Scientist: The target is a DUF5071 domain-containing protein from Eubacteriales, possibly just one domain of it: MVNIKELIRDLDWSKPEEVQKKAIEKLQEIEELDLVYLVQLSELNHKFCWHNAAIVLKSIGYPRIKPIIPYLMEWFQDVNWPGVNTIREILKSMDSNELMPYIEEAAKRVLSENDDLWAFGLILLLRDIGVEDFNDGHIFEELYKLSGMDRG

The starting design is a 66-residue minibinder: PVRPLNDEERAKGLAIAADYMKDLGTTDPKKIELFFQTIPTADLKEIIALTDKEEIYALIREALKQ

Modelled complex:
Amino acid sequence: MVNIKELIRDLDWSKPEEVQKKAIEKLQEIEELDLVYLVQLSELNHKFCWHNAAIVLKSIGYPRIKPIIPYLMEWFQDVNWPGVNTIREILKSMDSNELMPYIEEAAKRVLSENDDLWAFGLILLLRDIGVEDFNDGHIFEELYKLSGMDRG
Amino acid sequence: PVRPLNDEERAKGLAIAADYMKDLGTTDPKKIELFFQTIPTADLKEIIALTDKEEIYALIREALKQ
Repeated sequence: MVNIKELIRDLDWSKPEEVQKKAIEKLQEIEELDLVYLVQLSELNHKFCWHNAAIVLKSIGYPRIKPIIPYLMEWFQDVNWPGVNTIREILKSMDSNELMPYIEEAAKRVLSENDDLWAFGLILLLRDIGVEDFNDGHIFEELYKLSGMDRG
Repeated sequence: PVRPLNDEERAKGLAIAADYMKDLGTTDPKKIELFFQTIPTADLKEIIALTDKEEIYALIREALKQ
């Protein structure tokens, strides 16, 4: 990888399409230690880059992206955010037993922060994978209540 | 407590995003959608409640600074 920072910057949807396409292709070879540059918290992953960053993560796929799955839970903080539907596709393809610990941990954070839009996003993800319950049913009920979503 | 946009709110937000992007020189629907998605839902709810263009654009610029 010649210049990871320059490739991340080239994910910007406002740049020429060939620049974006080339960056997406080159980032397939990203090293595990650099995967964190593709998550939303990275200073290099500007909002205009999120759509393409999610595409890169999907193309890399699980299990290579396992180290950054906890950060992908944060992408659900606003279901309107660029890339969120691509992240849903990635996570939907995972074994639910592998994914559930990450969702349950994120749900605890959501409840502690009282973040209703993030709760809504996590419930959408749970529906994507066909999960109707947690091992800790109390957390699930509180998450559903906070989300404002109808169960029925 | 911030709920997701309903269909009417989303349509208003997209129209505002389209006007903003048109003033920046593009009418590309794909770019308008991507731009719309960069604005947090909470900011979009404030923006769609306004009618003054200068106030709307100021909020958009502030939301994009992060």

Where does it sit on the target?

Colleague: All the structures and effects here come from computational prediction, not measurement. The binder's second helix lies against the target's Trp13, Lys47, Phe48, His51, Asn80 and Pro82. Its third helix reaches target Asp78 and Leu117, and its N-terminal loop meets target Asp116, Leu117 and Phe120.

Scientist: Call the best design so far the template, and make each candidate from it. Rate the binder substitutions Leu34→Gln + Thr41→Arg: do they help, hurt, or make no difference?

Colleague: They hurt predicted binding. In the template, Leu34 in helix 2 rests against target Trp13 and His51, while Thr41 in helix 3 hydrogen-bonds to target Asp78 through both backbone and side chain. Glutamine makes a greasy contact polar, and arginine replaces a compact hydroxyl-bearing side chain. Either could explain why the candidate has no reliable placement.

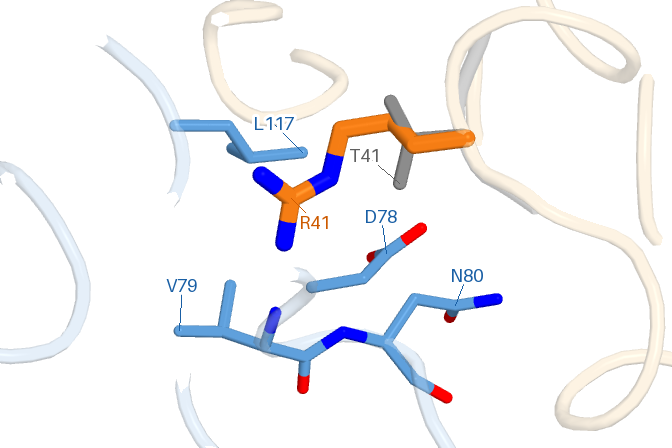
Thr41→Arg overlaid on the earlier design's pose, with the old side chain gray, the new one orange, and target Asp78, Asn80 and Leu117 blue. The close-ups each come from a single predicted structure, whose polar contacts are dashed; the discussion ignores those that don't recur across predictions.

Scientist: Tell me plainly whether Val2→Ser + Ala17→Val helps or harms binding.

Colleague: Neither, really, as modelled, so the template stays. In the N-terminal loop, Val2's backbone hydrogen bond to target Asp116 gives way to Ser2 lying against Asp116 and Leu117. Position 17 in helix 1 makes no consistent contact either way. Elsewhere, binder Phe35 gains target Phe48, while binder Met21 loses target Trp13.

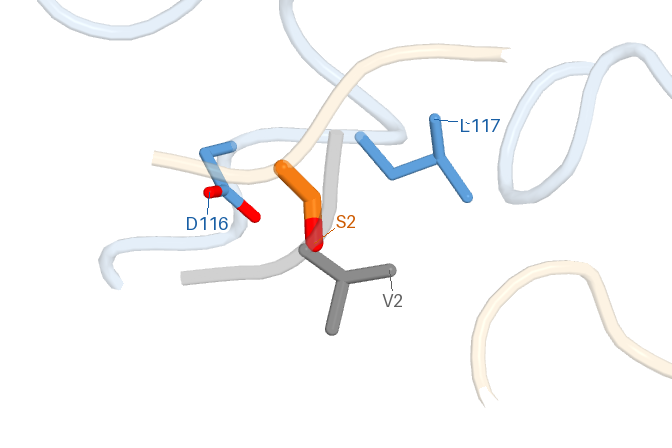
Val2→Ser beside target Asp116 and Leu117.

Scientist: Can you tell me whether Thr38→Ser + Pro40→Met improves affinity?

Colleague: No, predicted affinity drops. Thr38 in helix 2 sits against target Lys47 and Phe48, and Pro40 in the following loop grazes target Lys47 and Asp78. The candidate's position is uncertain, so its contacts are unknown. Losing threonine's methyl group could matter, as could swapping a rigid proline for a long, flexible side chain.

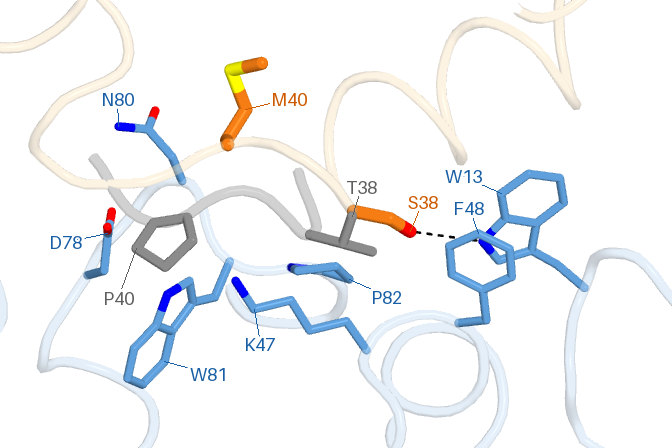
Thr38→Ser + Pro40→Met near target Lys47, Phe48, Asp78 and Trp81.

Scientist: Does the Gln37→Arg + Thr38→Lys candidate enhance binding?

Colleague: No, it is predicted to reduce binding. These helix 2 neighbours normally meet the target at Pro82 and at Lys47 and Phe48, respectively. With both changed, no dependable complex emerges. Two long, positive side chains may be hard to accommodate near the target's own positive Lys47.

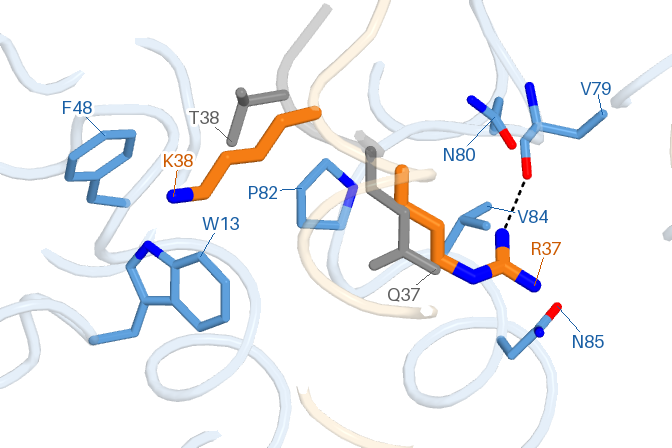
Gln37→Arg + Thr38→Lys with target Trp13, Phe48, Asn80 and Pro82.

Scientist: Compared with the template, does Gln37→Glu + Thr38→Ser have improved binding?

Colleague: Yes, computed binding improves, and this becomes the template. Glu37 keeps the contact with target Pro82, and Ser38 still lies against target Phe48, though no longer against Lys47. Those contacts don't explain the gain, and neither substitution can take sole credit. Serine is evidently acceptable here, which casts suspicion on Met40 in the earlier pair.

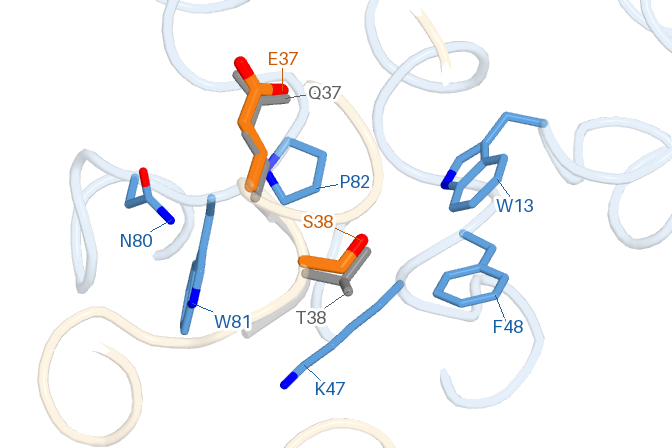
Gln37→Glu + Thr38→Ser with target Lys47, Phe48 and Pro82.

Scientist: Relative to this template, would Leu34→Ile + Phe35→Leu be expected to raise or lower binding?

Colleague: Lower it, most likely. Both original helix 2 residues press against target Trp13, and Leu34 also meets target His51. The replacements remain hydrophobic, yet the binder cannot be placed with confidence. That suggests shape matters around this tryptophan, as well as greasiness.

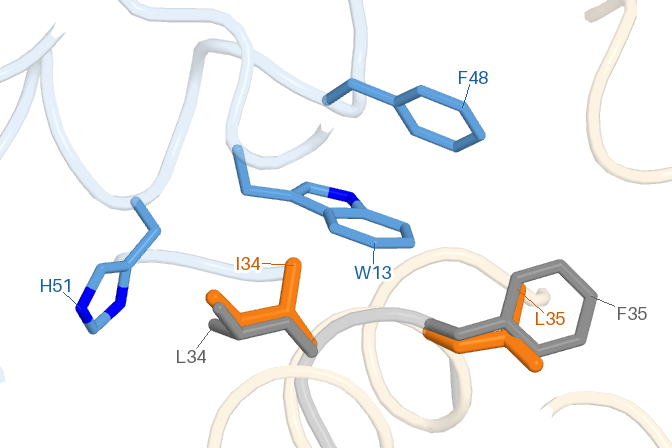
Leu34→Ile + Phe35→Leu beside target Trp13, Phe48 and His51.

Scientist: Rate Val2→Lys + Leu34→Tyr: helpful, harmful, or neutral?

Colleague: Very harmful, by prediction. The template has Val2's backbone bonded to target Asp116 and Leu34 against target Trp13 and His51, but the candidate has no clear binding position. Tyrosine's large ring may not fit where leucine does, although the lysine could contribute too.

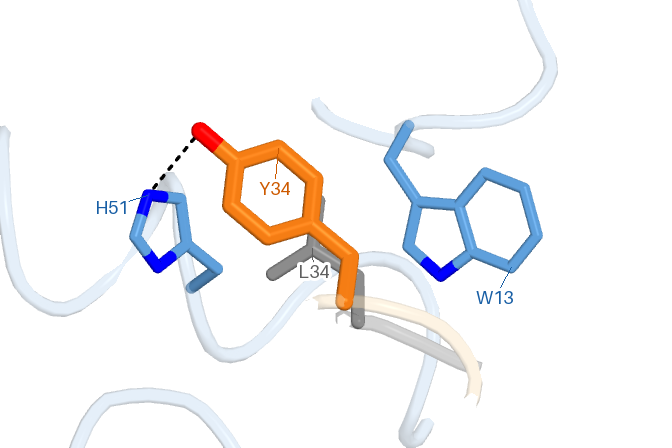
Leu34→Tyr beside target Trp13 and His51.

Scientist: Plainly, does Lys31→Asn + Leu44→Phe help or harm?

Colleague: It harms predicted binding severely. Lys31 in helix 2 lies against target Trp13, and Leu44 in helix 3 only brushes target Asn80. Asparagine lacks lysine's long hydrocarbon stem, and phenylalanine adds bulk that might disturb the binder's own packing. Without a trustworthy arrangement to inspect, both explanations are guesses.

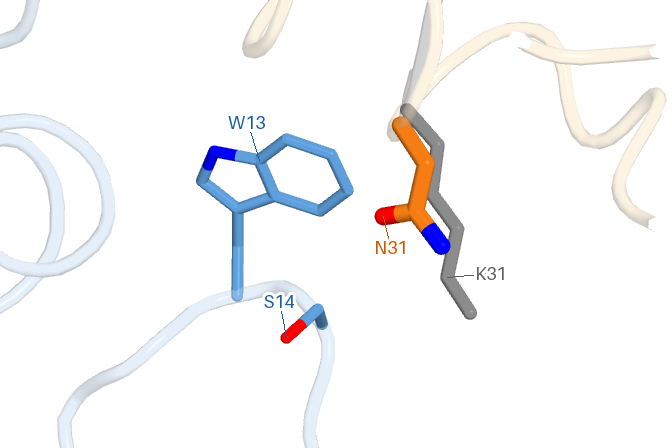
Lys31→Asn near target Trp13 and Ser14.

Scientist: I'd like to know whether Lys30→Met + Leu34→Phe improves affinity.

Colleague: No, modelled affinity drops sharply, and the binder's placement becomes uncertain. In helix 2, Lys30 hardly reaches target His51, whereas Leu34 sits against both His51 and Trp13. As with tyrosine, I suspect an aromatic ring is the wrong shape for position 34, though it again comes with another change.

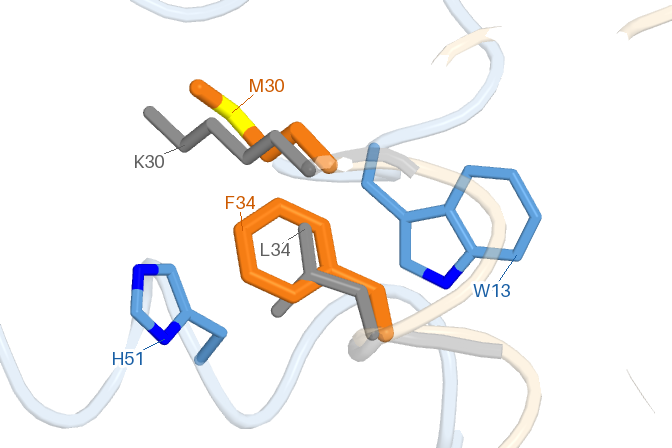
Lys30→Met + Leu34→Phe with target Trp13 and His51.

Scientist: Does Pro1→Asn + Pro40→Asn enhance binding?

Colleague: Yes, it greatly enhances predicted binding, and both enter the template. Position 1 only skims target Asp116, before and after. At loop position 40, proline's glancing contacts with target Lys47, Asp78 and Trp81 give way to hydrogen bonds with Lys47 and Trp81. Asparagine's amide can both donate and accept such bonds, so Asn40 is the likelier contributor, although it isn't tested alone.

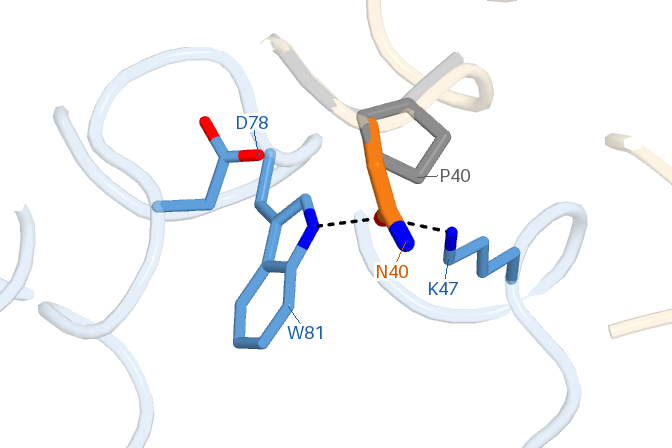
Pro40→Asn among target Lys47, Asp78 and Trp81.

Scientist: Against the new template, has the Ser38→Glu version improved binding?

Colleague: No, computed binding declines steeply. Ser38 in this template rests on target Phe48 and makes a backbone hydrogen bond to target Lys47. Glutamate alone is enough to leave no convincing complex. The nearby lysine might seem to invite an acid, but the spot probably has too little room for a long, charged side chain.

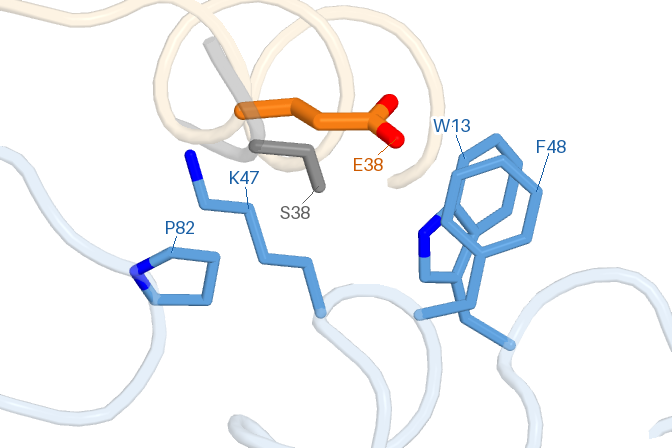
Ser38→Glu with target Trp13, Lys47, Phe48 and Pro82.

Scientist: Would Lys30→Asp be expected to raise or lower binding?

Colleague: Lower it, most likely. Lysine's faint contact with target His51 disappears, while binder Leu64 settles against target Phe48. These small shifts don't readily explain the decline. Aspartate reverses the charge and generally favors helices less than lysine does, so the cost may arise within the binder.

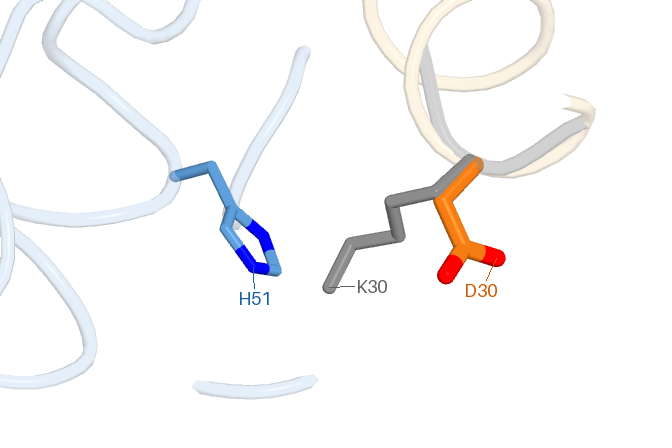
Lys30→Asp near target His51.

Scientist: How do you rate Lys31→Glu + Thr41→Arg: does it help, hurt, or do neither?

Colleague: It hurts badly in the prediction, with no settled position for the binder. At stake are Lys31's contact with target Trp13, and Thr41's hydrogen bonds to target Asp78 and packing against Leu117. Arginine could in principle pair with aspartate, but both candidates carrying it lose ground, hinting that threonine's short reach suits this spot.

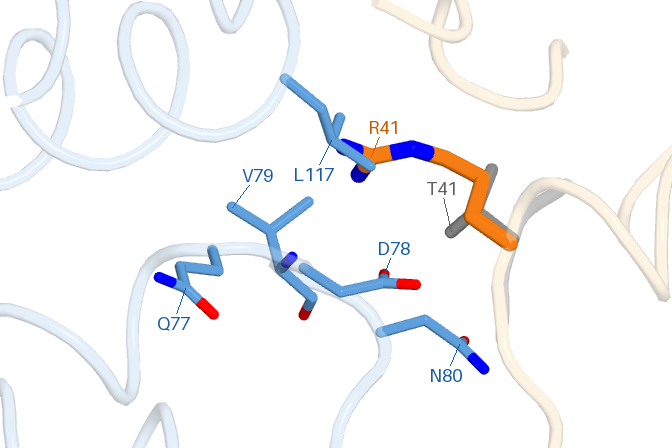
Thr41→Arg overlaid on the earlier design's pose, near target Asp78, Asn80 and Leu117.

Scientist: Tell me plainly whether Lys31→Phe + Leu34→Ile helps or harms.

Colleague: It harms modelled binding. Phe31 still meets target Trp13, and Ile34 still meets target Trp13 and His51, so the contacts offer no explanation. Isoleucine branches closer to the backbone than leucine and may fit this helix less well, but the phenylalanine could also be responsible.

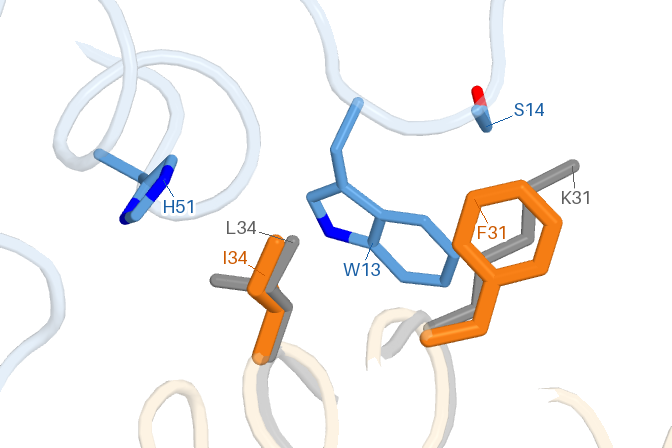
Lys31→Phe + Leu34→Ile beside target Trp13, Ser14 and His51.

Scientist: Can you say whether Lys31→Arg + Leu64→Glu improves affinity?

Colleague: No, predicted affinity is about steady, and neither is kept. Arg31, long and positive like lysine, retains target Trp13 and adds Ser14. Position 64 in helix 4 only grazes target Phe48 with either residue. Binder Asn1 gains a hydrogen bond to target Asp116, and binder Phe35 picks up target Phe48, so extra contacts need not mean a better design.

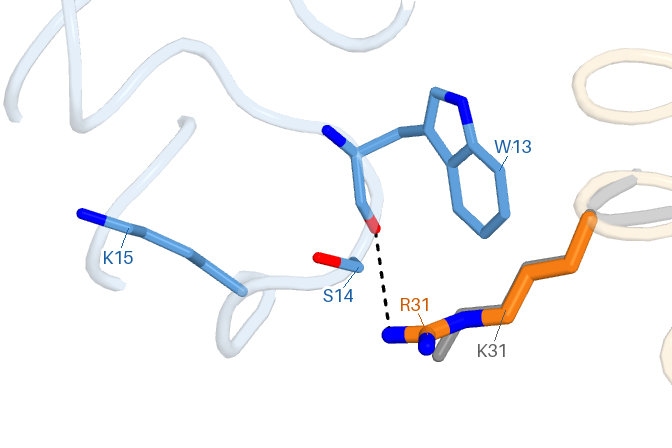
Lys31→Arg beside target Trp13, Ser14 and Lys15.

Scientist: Does the Ile39→Leu candidate enhance binding?

Colleague: Yes, it enhances computed binding, and Leu39 joins the template. This loop residue hydrogen-bonds to target Asn80 through its backbone in both versions, so no new contact accounts for the gain. Moving the side chain's branch outward may let the loop sit more comfortably.

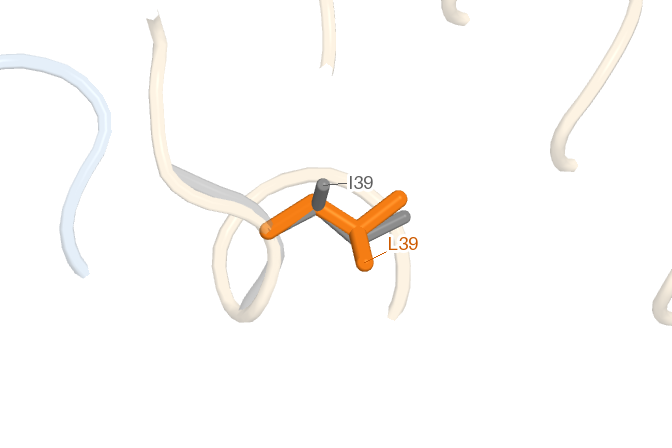
Ile39→Leu, with no target residue close enough to be drawn.

Scientist: Compared with that template, does Arg3→Glu + Leu34→Met show improved binding?

Colleague: No, predicted binding falls a long way. Arg3 in the N-terminal loop forms a salt bridge with target Asp116 and hydrogen-bonds to the backbone of target Leu146 and Ser147. Glu3 loses these and merely brushes target Leu117. Met34 keeps leucine's partners, target Trp13 and His51, so the charge reversal near Asp116 is the stronger suspect.

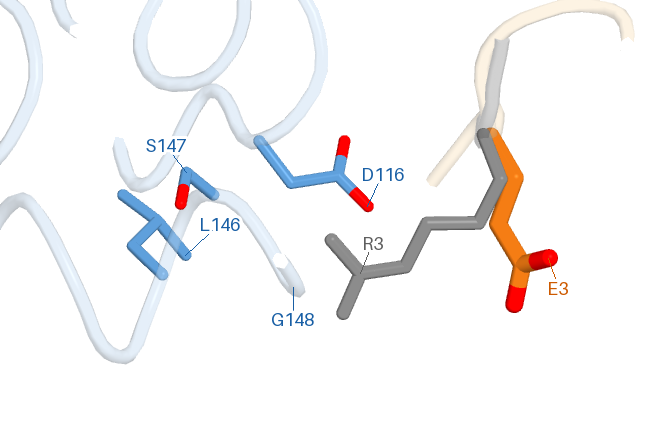
Arg3→Glu with target Asp116, Leu146, Ser147 and Gly148.

Scientist: Relative to the template, would you expect Phe35→Ala + Leu64→Tyr to raise or lower binding?

Colleague: Raise it, most likely, and both are carried forward. Ala35 still touches target Trp13 despite its small size. Where Leu64 scarcely reaches target Phe48, Tyr64 lies against it and makes a backbone hydrogen bond to target His46. Binder Ser38 gains a hydrogen bond to target Trp13, while binder Lys31 loses its contact there. Aromatic packing at 64, extra room at 35, or both could be responsible.

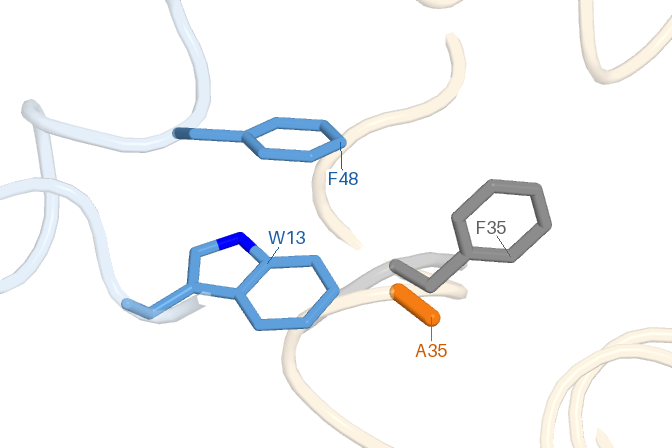
Phe35→Ala beside target Trp13 and Phe48.

Scientist: Rate Glu37→Ile: helpful, harmful, or neutral?

Colleague: Harmful to predicted binding, so Glu37 stays. Isoleucine still meets target Pro82, and binder Lys31 returns to target Trp13, also bonding to its backbone. However, binder Phe36 loses its packing against target Asn80, as does binder Ser38 against target Lys47. A side chain branched near the backbone may shift its neighbours in helix 2.

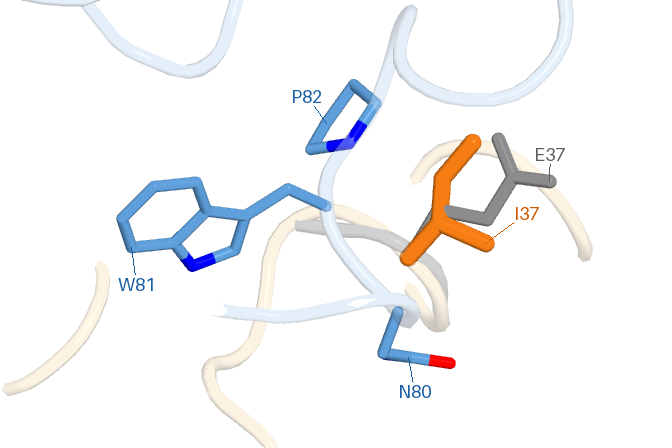
Glu37→Ile near target Asn80, Trp81 and Pro82.

Scientist: Which design comes out best overall?

Colleague: The template carrying Pro1→Asn + Phe35→Ala + Gln37→Glu + Thr38→Ser + Ile39→Leu + Pro40→Asn + Leu64→Tyr. It is predicted to bind far better than the start, with a confidently modelled interface. Its sequence is: NVRPLNDEERAKGLAIAADYMKDLGTTDPKKIELAFESLNTADLKEIIALTDKEEIYALIREAYKQ

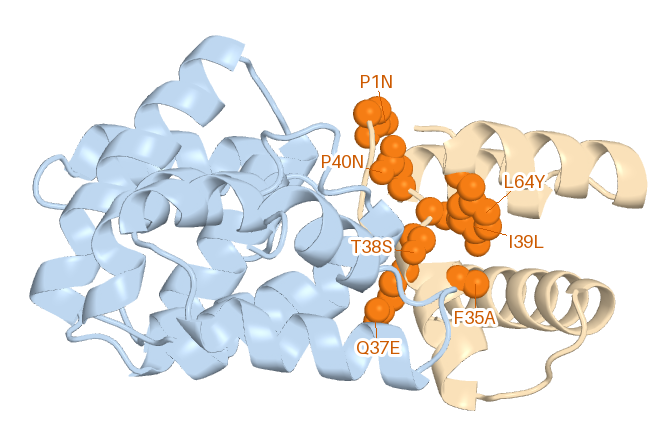
The whole final complex, with the target pale blue, the binder pale orange, and side chains that differ from the start as orange spheres.

Scientist: So what does this target want from a binder?

Colleague: The predictions favor an interface built around binder positions 34 to 41. Leucine is preferred at 34, against target Trp13 and His51: every candidate replacing it fares worse, though always with a second substitution. Alanine suffices at 35 when paired with tyrosine at 64, which reaches target His46 and Phe48. Glutamate does better than isoleucine at 37, beside target Pro82, and a small hydroxyl-bearing residue suits 38, among target Trp13, Lys47 and Phe48.

They also favor a set of hydrogen bonds: from the binder backbone at 36 and 39 to target Asn80, with leucine preferred over isoleucine at 39; from Asn40 to target Lys47 and Trp81; and from Thr41 to target Asp78. At the binder's N-terminus, they favor keeping Arg3, which bonds to the backbone of target Ser147, while Pro4 covers target Leu117 and Phe120.

They argue most directly against glutamate at 38, aspartate at 30 and isoleucine at 37, each tested alone. With less certainty, because the evidence comes from pairs, they disfavor aromatic rings at 34, arginine at 41, positive charges at 37 and 38 together, and an acid at 3.